# A nanobody against the S4 domain of Rickettsia tyrosine–tRNA ligase

We start with a nanobody that sits, mainly through CDR1 and CDR3, on the S4 RNA-binding domain of tyrosine–tRNA ligase from Rickettsia conorii. Every structure and outcome here comes from a computational prediction, with nothing measured in an assay.

Target: ISAYELFHEAGLATSKSEARKLIRGNGAKINDRLVEDENMIINTNFLLDKKVIKLSAGKKKHILVRV

Starting design: QVQLVETGGGLVQPGGSLRLSCTASGFPFSSYDLRWVRQAPGKGLEWLSGIEAYSGRTTYADSVKGRFTISRDNAKNTLYLQMNSLQPDDTAVYFCAARFVLKLDGTPLYAESEYWGQGTQVTVSS

Structure prediction before any mutation:
């Protein structure tokens, strides 16, 4: 899954186009690190301590997904 | 923005039936585990039924098994609860909830938070 698809599917952007705009505007983070490439592929290597991935849209919207 | 809206509540006599709907917007519906929860007056939340993303596997609380049926229509972004043989102790506000499920290389990950609707009142009384 690409970063822009992930942010749309998680409900952090209302569309794929809005997810791309969010990322291009430096509003998206994964594990507190800025997402610079909307086409970046997300896989299990992103799991913190093999348990969780944190998604952030702006400063107030956060979603934790875990095994 | 994400929104869940429950409809179909109302007043029904004991032994009657109702069908609740929960219509979702603002996210791809098919990637979400969905569930129904109710809250009777002065009581805590009671989980009733769930339906999984992707597999469509259903589960039920013992209190409603055999009387209630959960289903989903991903094309309409709608979750349903068919409630039969209703009794006065089924009186409650009924909520739907949605939990994001991320599949990475076949490995499922589950969101810790859920999206919730505002609820619909069901009253079972003579």
């Amino acid at each position: 899954i690409s970063a822009y698809e992930l942010f749309h599917e998680a409900g952090l952007a209302t569309s794929k186009s809005e997810a791309r705009k969010l990322i291009r505007g430096n509003g998206a983070k994964i594990n507190d690190r800025l997402v610079e490439d909307e086409n970046m592929i997300i896989n299990t290597n992103f799991l913190l301590d093999k348990k969780v991935i944190k998604l952030s849209a702006g400063k107030k919207k956060h979603i934790l997904v875990r095994v | 923005q994400v929104q869940l809206v429950e409809t179909g509540g109302g007043l029904v006599q004991p032994g009657g039936s109702l069908r609740l709907s929960c219509t979702a917007s603002g996210f791809p519906f098919s990637s979400y585990d969905l569930r129904w929860v109710r809250q009777a007056p002065g009581k805590g939340l009671e989980w009733l039924s769930g339906i999984e993303a992707y597999s469509g596997r259903t589960t039920y609380a013992d209190s409603v098994k055999g009387r209630f049926t959960i289903s989903r229509d991903n094309a309409k972004n709608t979750l349903y609860l068919q409630m039969n043989s209703l009794q006065p102790d089924d009186t409650a506000v009924y909520f739907c909830a949605a939990r994001f499920v991320l599949k990475l290389d076949g490995t499922p990950l589950y969101a810790e938070s859920e999206y919730w609707g505002q609820g619909t009142q069901v009253t079972v009384s003579s």

Numbering runs sequentially along each chain, without an antibody scheme. In CDR1, binder P28, S31 and Y32 gather around target E9. In CDR3, F100, L102 and L109 cover hydrophobic target side chains, while Y110 and E112 pair backbone to backbone with a target strand at R66 and L64.

## Y32->T and F100->V

We begin with Y32->T and F100->V, and predicted affinity falls sharply. Binder Y32 had hydrogen-bonded to the backbone of target E9, A10 and G11, and F100 had rested against target L6, E9, A10 and V65. With both rings gone, the nanobody cannot be placed reliably.

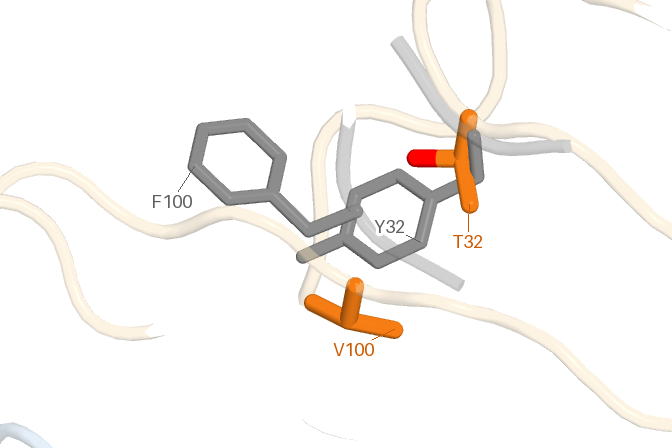
Y32->T and F100->V, with the old binder laid onto the new pose: old side chains are gray, new ones orange, and target residues blue, though none is near enough to draw here. Only one of the repeated predictions is pictured each time, with dashes for its possible hydrogen bonds; the description keeps to bonds found in a majority of the models.

## S31->N

With S31->N, predicted affinity is essentially unchanged. Asparagine hydrogen-bonds to target E9 as serine does, which may make them interchangeable. We keep serine.

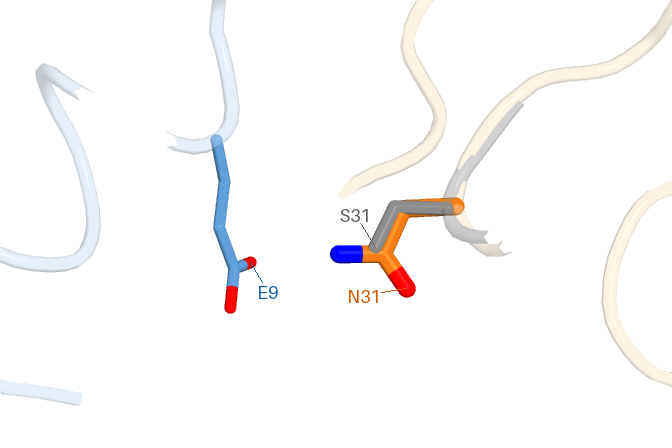
S31->N beside target E9.

## L104->N

L104->N makes the modelled interaction much weaker. Leucine lies against target N43 and T44; asparagine instead hydrogen-bonds to the backbone of target I1 and I42, and binder L109 loses target I53. The new bonds apparently cannot repay the lost packing, perhaps because an amide must shed water to make them.

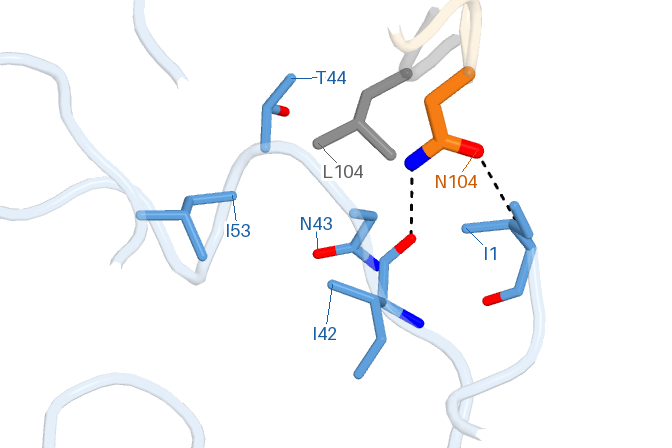
L104->N among target I1, I42, N43, T44 and I53.

## P28->S

P28->S leaves predicted affinity about level. Serine keeps proline's contact with target E9 but gives up H8. Binder Y32 loses its bond to target G11, while binder Q1 picks up target T14, possibly in compensation. Proline stays.

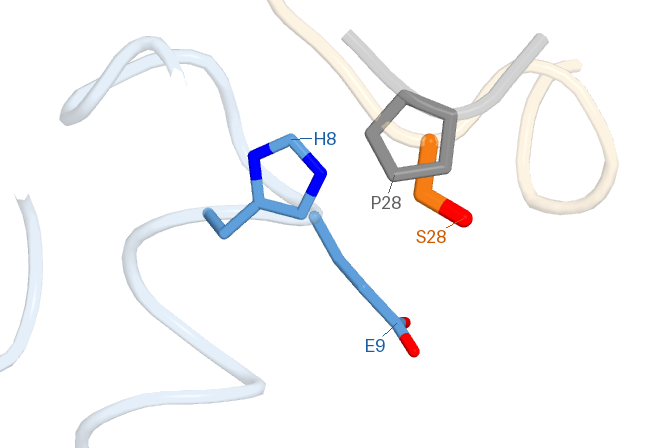
P28->S with target H8 and E9.

## P28->H and L104->I

Combine P28->H with L104->I, and predicted affinity is lower. Histidine loses the same contacts that serine did, and isoleucine still meets target N43 and T44. Histidine's bulk or isoleucine's branching might fit less well, but the contacts don't settle it.

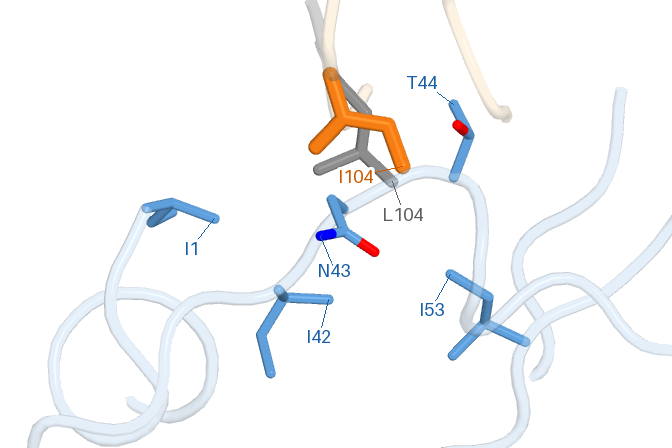
L104->I among target I1, I42, N43, T44 and I53.

## F27->T and L109->I

The next design carries F27->T and L109->I, and the modelled interaction gets far weaker. Threonine gains hydrogen bonds to the backbone of target H8 and E9. However, isoleucine misses target I53, which leucine reached, and binder F100 loses target V65. Binder P28 and Y32 shed contacts too. Looser hydrophobic packing is a plausible cause, though either mutation could be responsible.

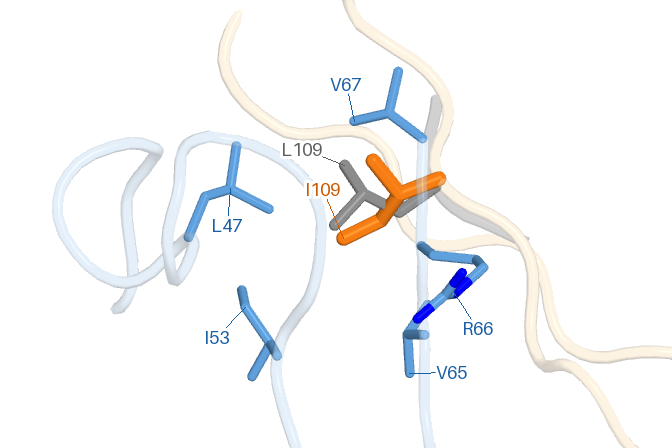
L109->I with target L47, I53, V65, R66 and V67.

## T107->E and Y110->P

Predicted affinity falls with T107->E and Y110->P. Glutamate only grazes target V67, and proline preserves the backbone bond to target R66. Neighbouring contacts shift: binder L109 loses target L47, and binder L102 trades target I1 for V65. The pair may reshape the loop.

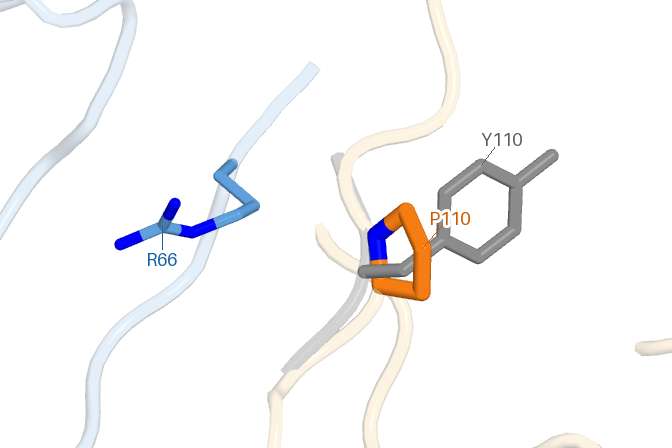
Y110->P beside target R66.

## E112->W and S113->I

Now take E112->W with S113->I: predicted affinity is far lower. Binder E112 had supplied a backbone bond to target L64 and a salt bridge to R66, whereas binder S113 hardly reached target I63. No dependable pose emerges, so we have no new contacts to interpret.

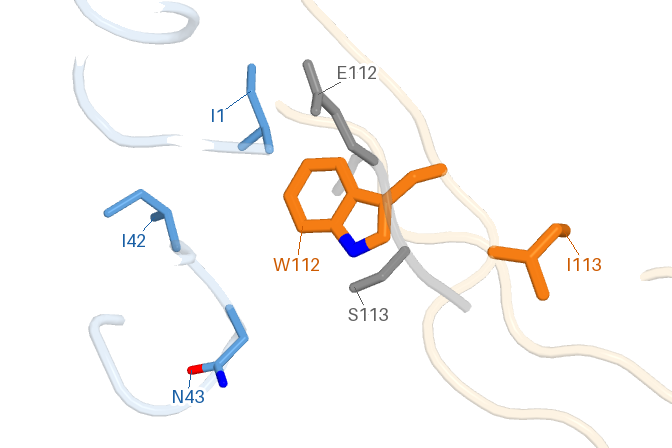
E112->W and S113->I, with the old binder laid onto the new pose, near target I1, I42 and N43.

## Y32->N and F100->N

Y32->N and F100->N weaken the modelled interaction greatly. Binder N32 makes no lasting contact. N100 hydrogen-bonds to the backbone of target E9 and A10 but abandons phenylalanine's packing, including that on L6 and V65. Small amides seem poor substitutes for this aromatic pair.

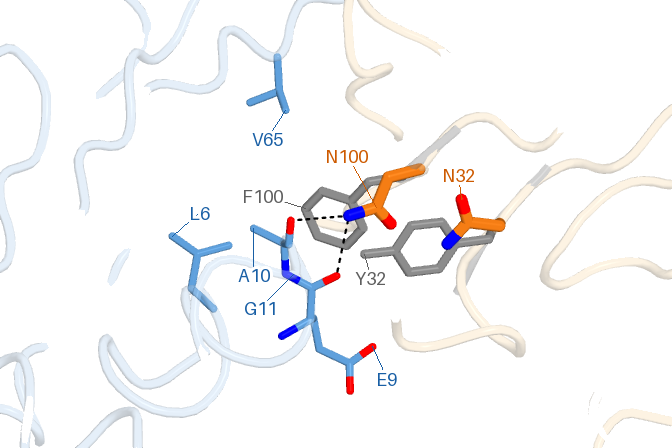
Y32->N and F100->N with target L6, E9, A10, G11 and V65.

## P28->N and E112->W

With P28->N and E112->W, predicted affinity falls. Asparagine gains a hydrogen bond to target E9 and loses H8. Tryptophan retains the backbone bond to target L64 and still touches R66, but cannot form the salt bridge. That lost charge pairing may contribute in both tryptophan designs, though neither isolates it.

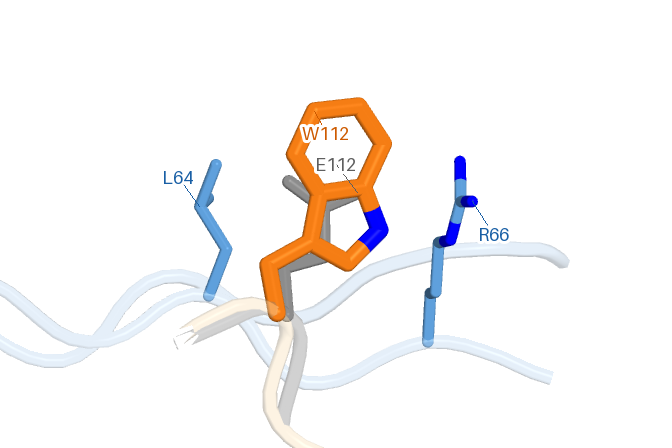
E112->W with target L64 and R66.

## P108->L

Still working from the starting design, we come to P108->L, and predicted affinity rises slightly. Both residues merely brush target R66 and V67, so contacts don't explain the gain. This becomes the best design so far.

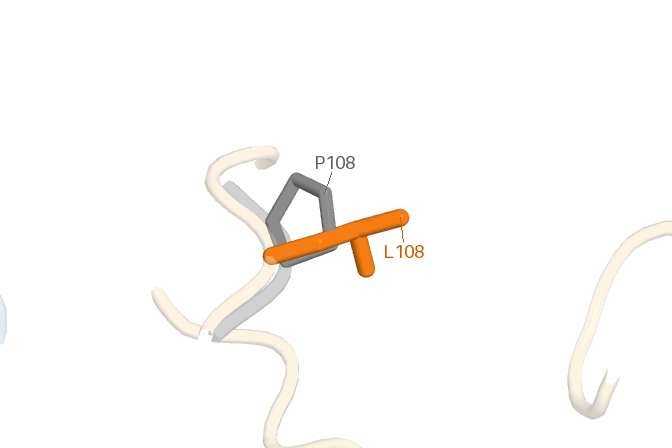
P108->L, with no target residue near enough to draw.

## S31->V and T107->I

Adding S31->V and T107->I makes the modelled interaction stronger. Valine replaces the hydrogen bond to target E9 with packing, while isoleucine, like threonine, only skims target T44 and V67. Valine may suit the nonpolar stem of E9, but we can't divide the credit. Both mutations carry forward with L108.

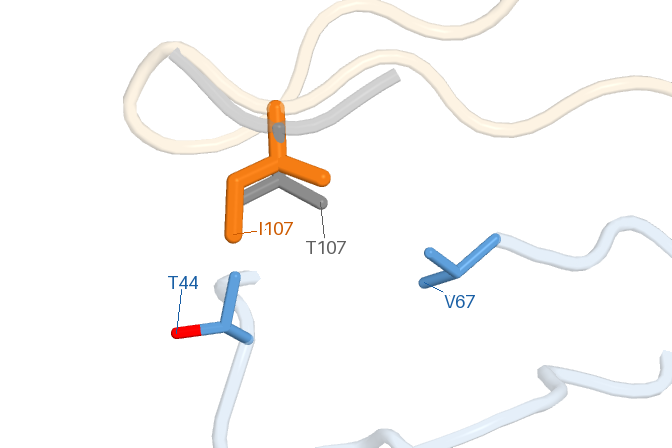
T107->I near target T44 and V67.

## D105->Y and A111->F

Against the best design so far, D105->Y with A111->F gives much lower predicted affinity. Aspartate hydrogen-bonds to both the side chain and backbone of target T44; tyrosine just leans on N43 and T44. Phenylalanine presses against target I63, which alanine scarcely touched. Lost hydrogen bonds or added bulk could be the cost, and we keep neither mutation.

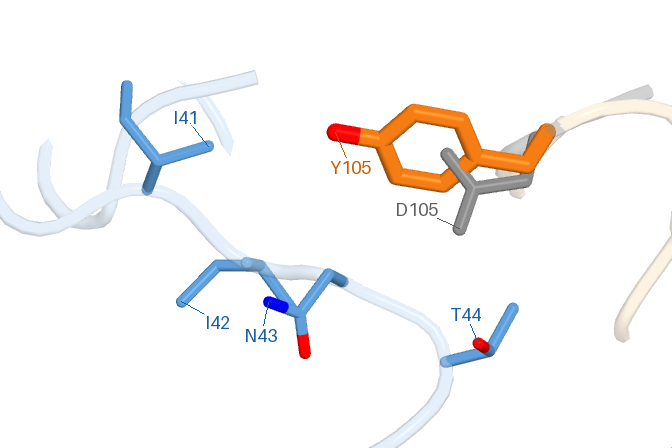
D105->Y with target I41, I42, N43 and T44.

## E114->D

E114->D makes no appreciable difference to predicted affinity. Neither acid has a persistent contact with the target, which probably explains the tolerance. Glutamate stays.

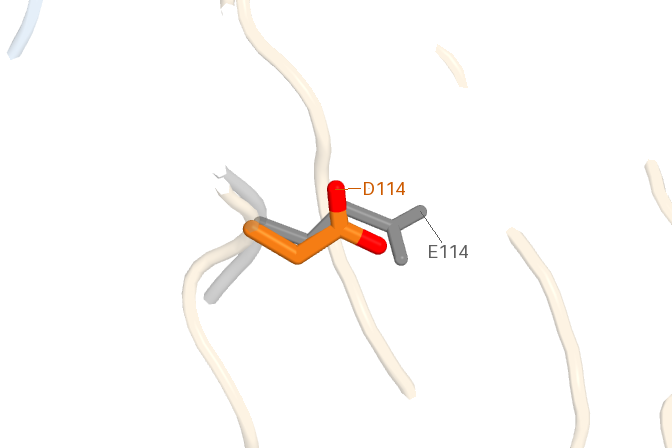
E114->D, with no target residue close enough to show.

## F29->I and D105->E

With F29->I and D105->E, predicted affinity is higher. Binder position 29 has no stable target contact before or after. Glutamate keeps the packing and side-chain hydrogen bond at target T44 but loses the backbone bond, and binder Y32 loses its bond to target G11. These contacts don't account for the improvement. We keep both mutations.

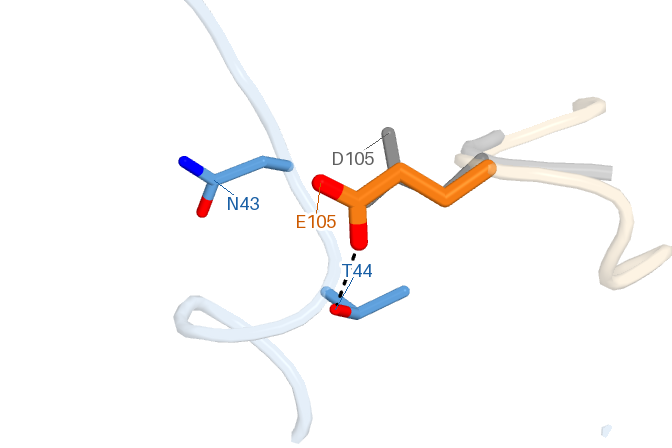
D105->E beside target N43 and T44.

## F29->I, S31->V, D105->E, T107->I and P108->L together

That design is the best overall, with predicted affinity far higher than at the start and a confidently modelled interface.

Final design: QVQLVETGGGLVQPGGSLRLSCTASGFPISVYDLRWVRQAPGKGLEWLSGIEAYSGRTTYADSVKGRFTISRDNAKNTLYLQMNSLQPDDTAVYFCAARFVLKLEGILLYAESEYWGQGTQVTVSS

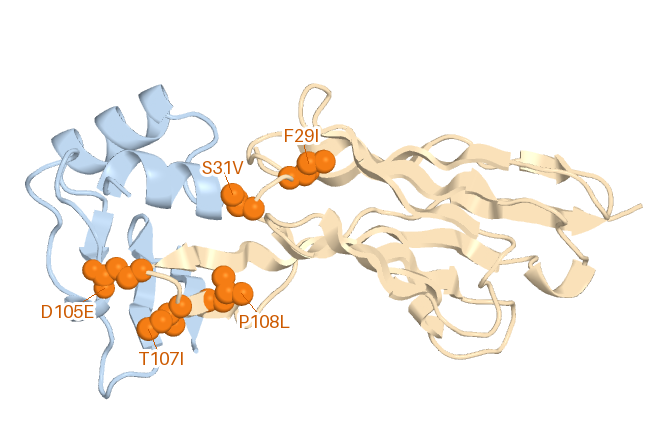
The final complex, with the target pale blue, the binder pale orange, and side chains that differ from the start as orange spheres.

So what does this target want? The predictions favor keeping the aromatic pair, binder Y32 and F100, around target E9 and A10. They favor leucine at binder 104, against target N43 and T44, and at 109, against target L47, I53 and V65. Along the target strand, they favor backbone pairing through binder 110 and 112, with an acid at 112 facing target R66. Of these positions, only 104 is tested alone.

Around that core, the predictions favor aliphatic side chains at binder 29, 31, 107 and 108, and glutamate at 105 to hydrogen-bond with target T44, although only the slight gain at 108 is isolated. They argue against shrinking both aromatics, making 104 polar, or putting bulky rings in place of the acids at 105 and 112. Be wary, too, of giving up core packing for new hydrogen bonds: the designs that make that trade have much lower predicted affinity.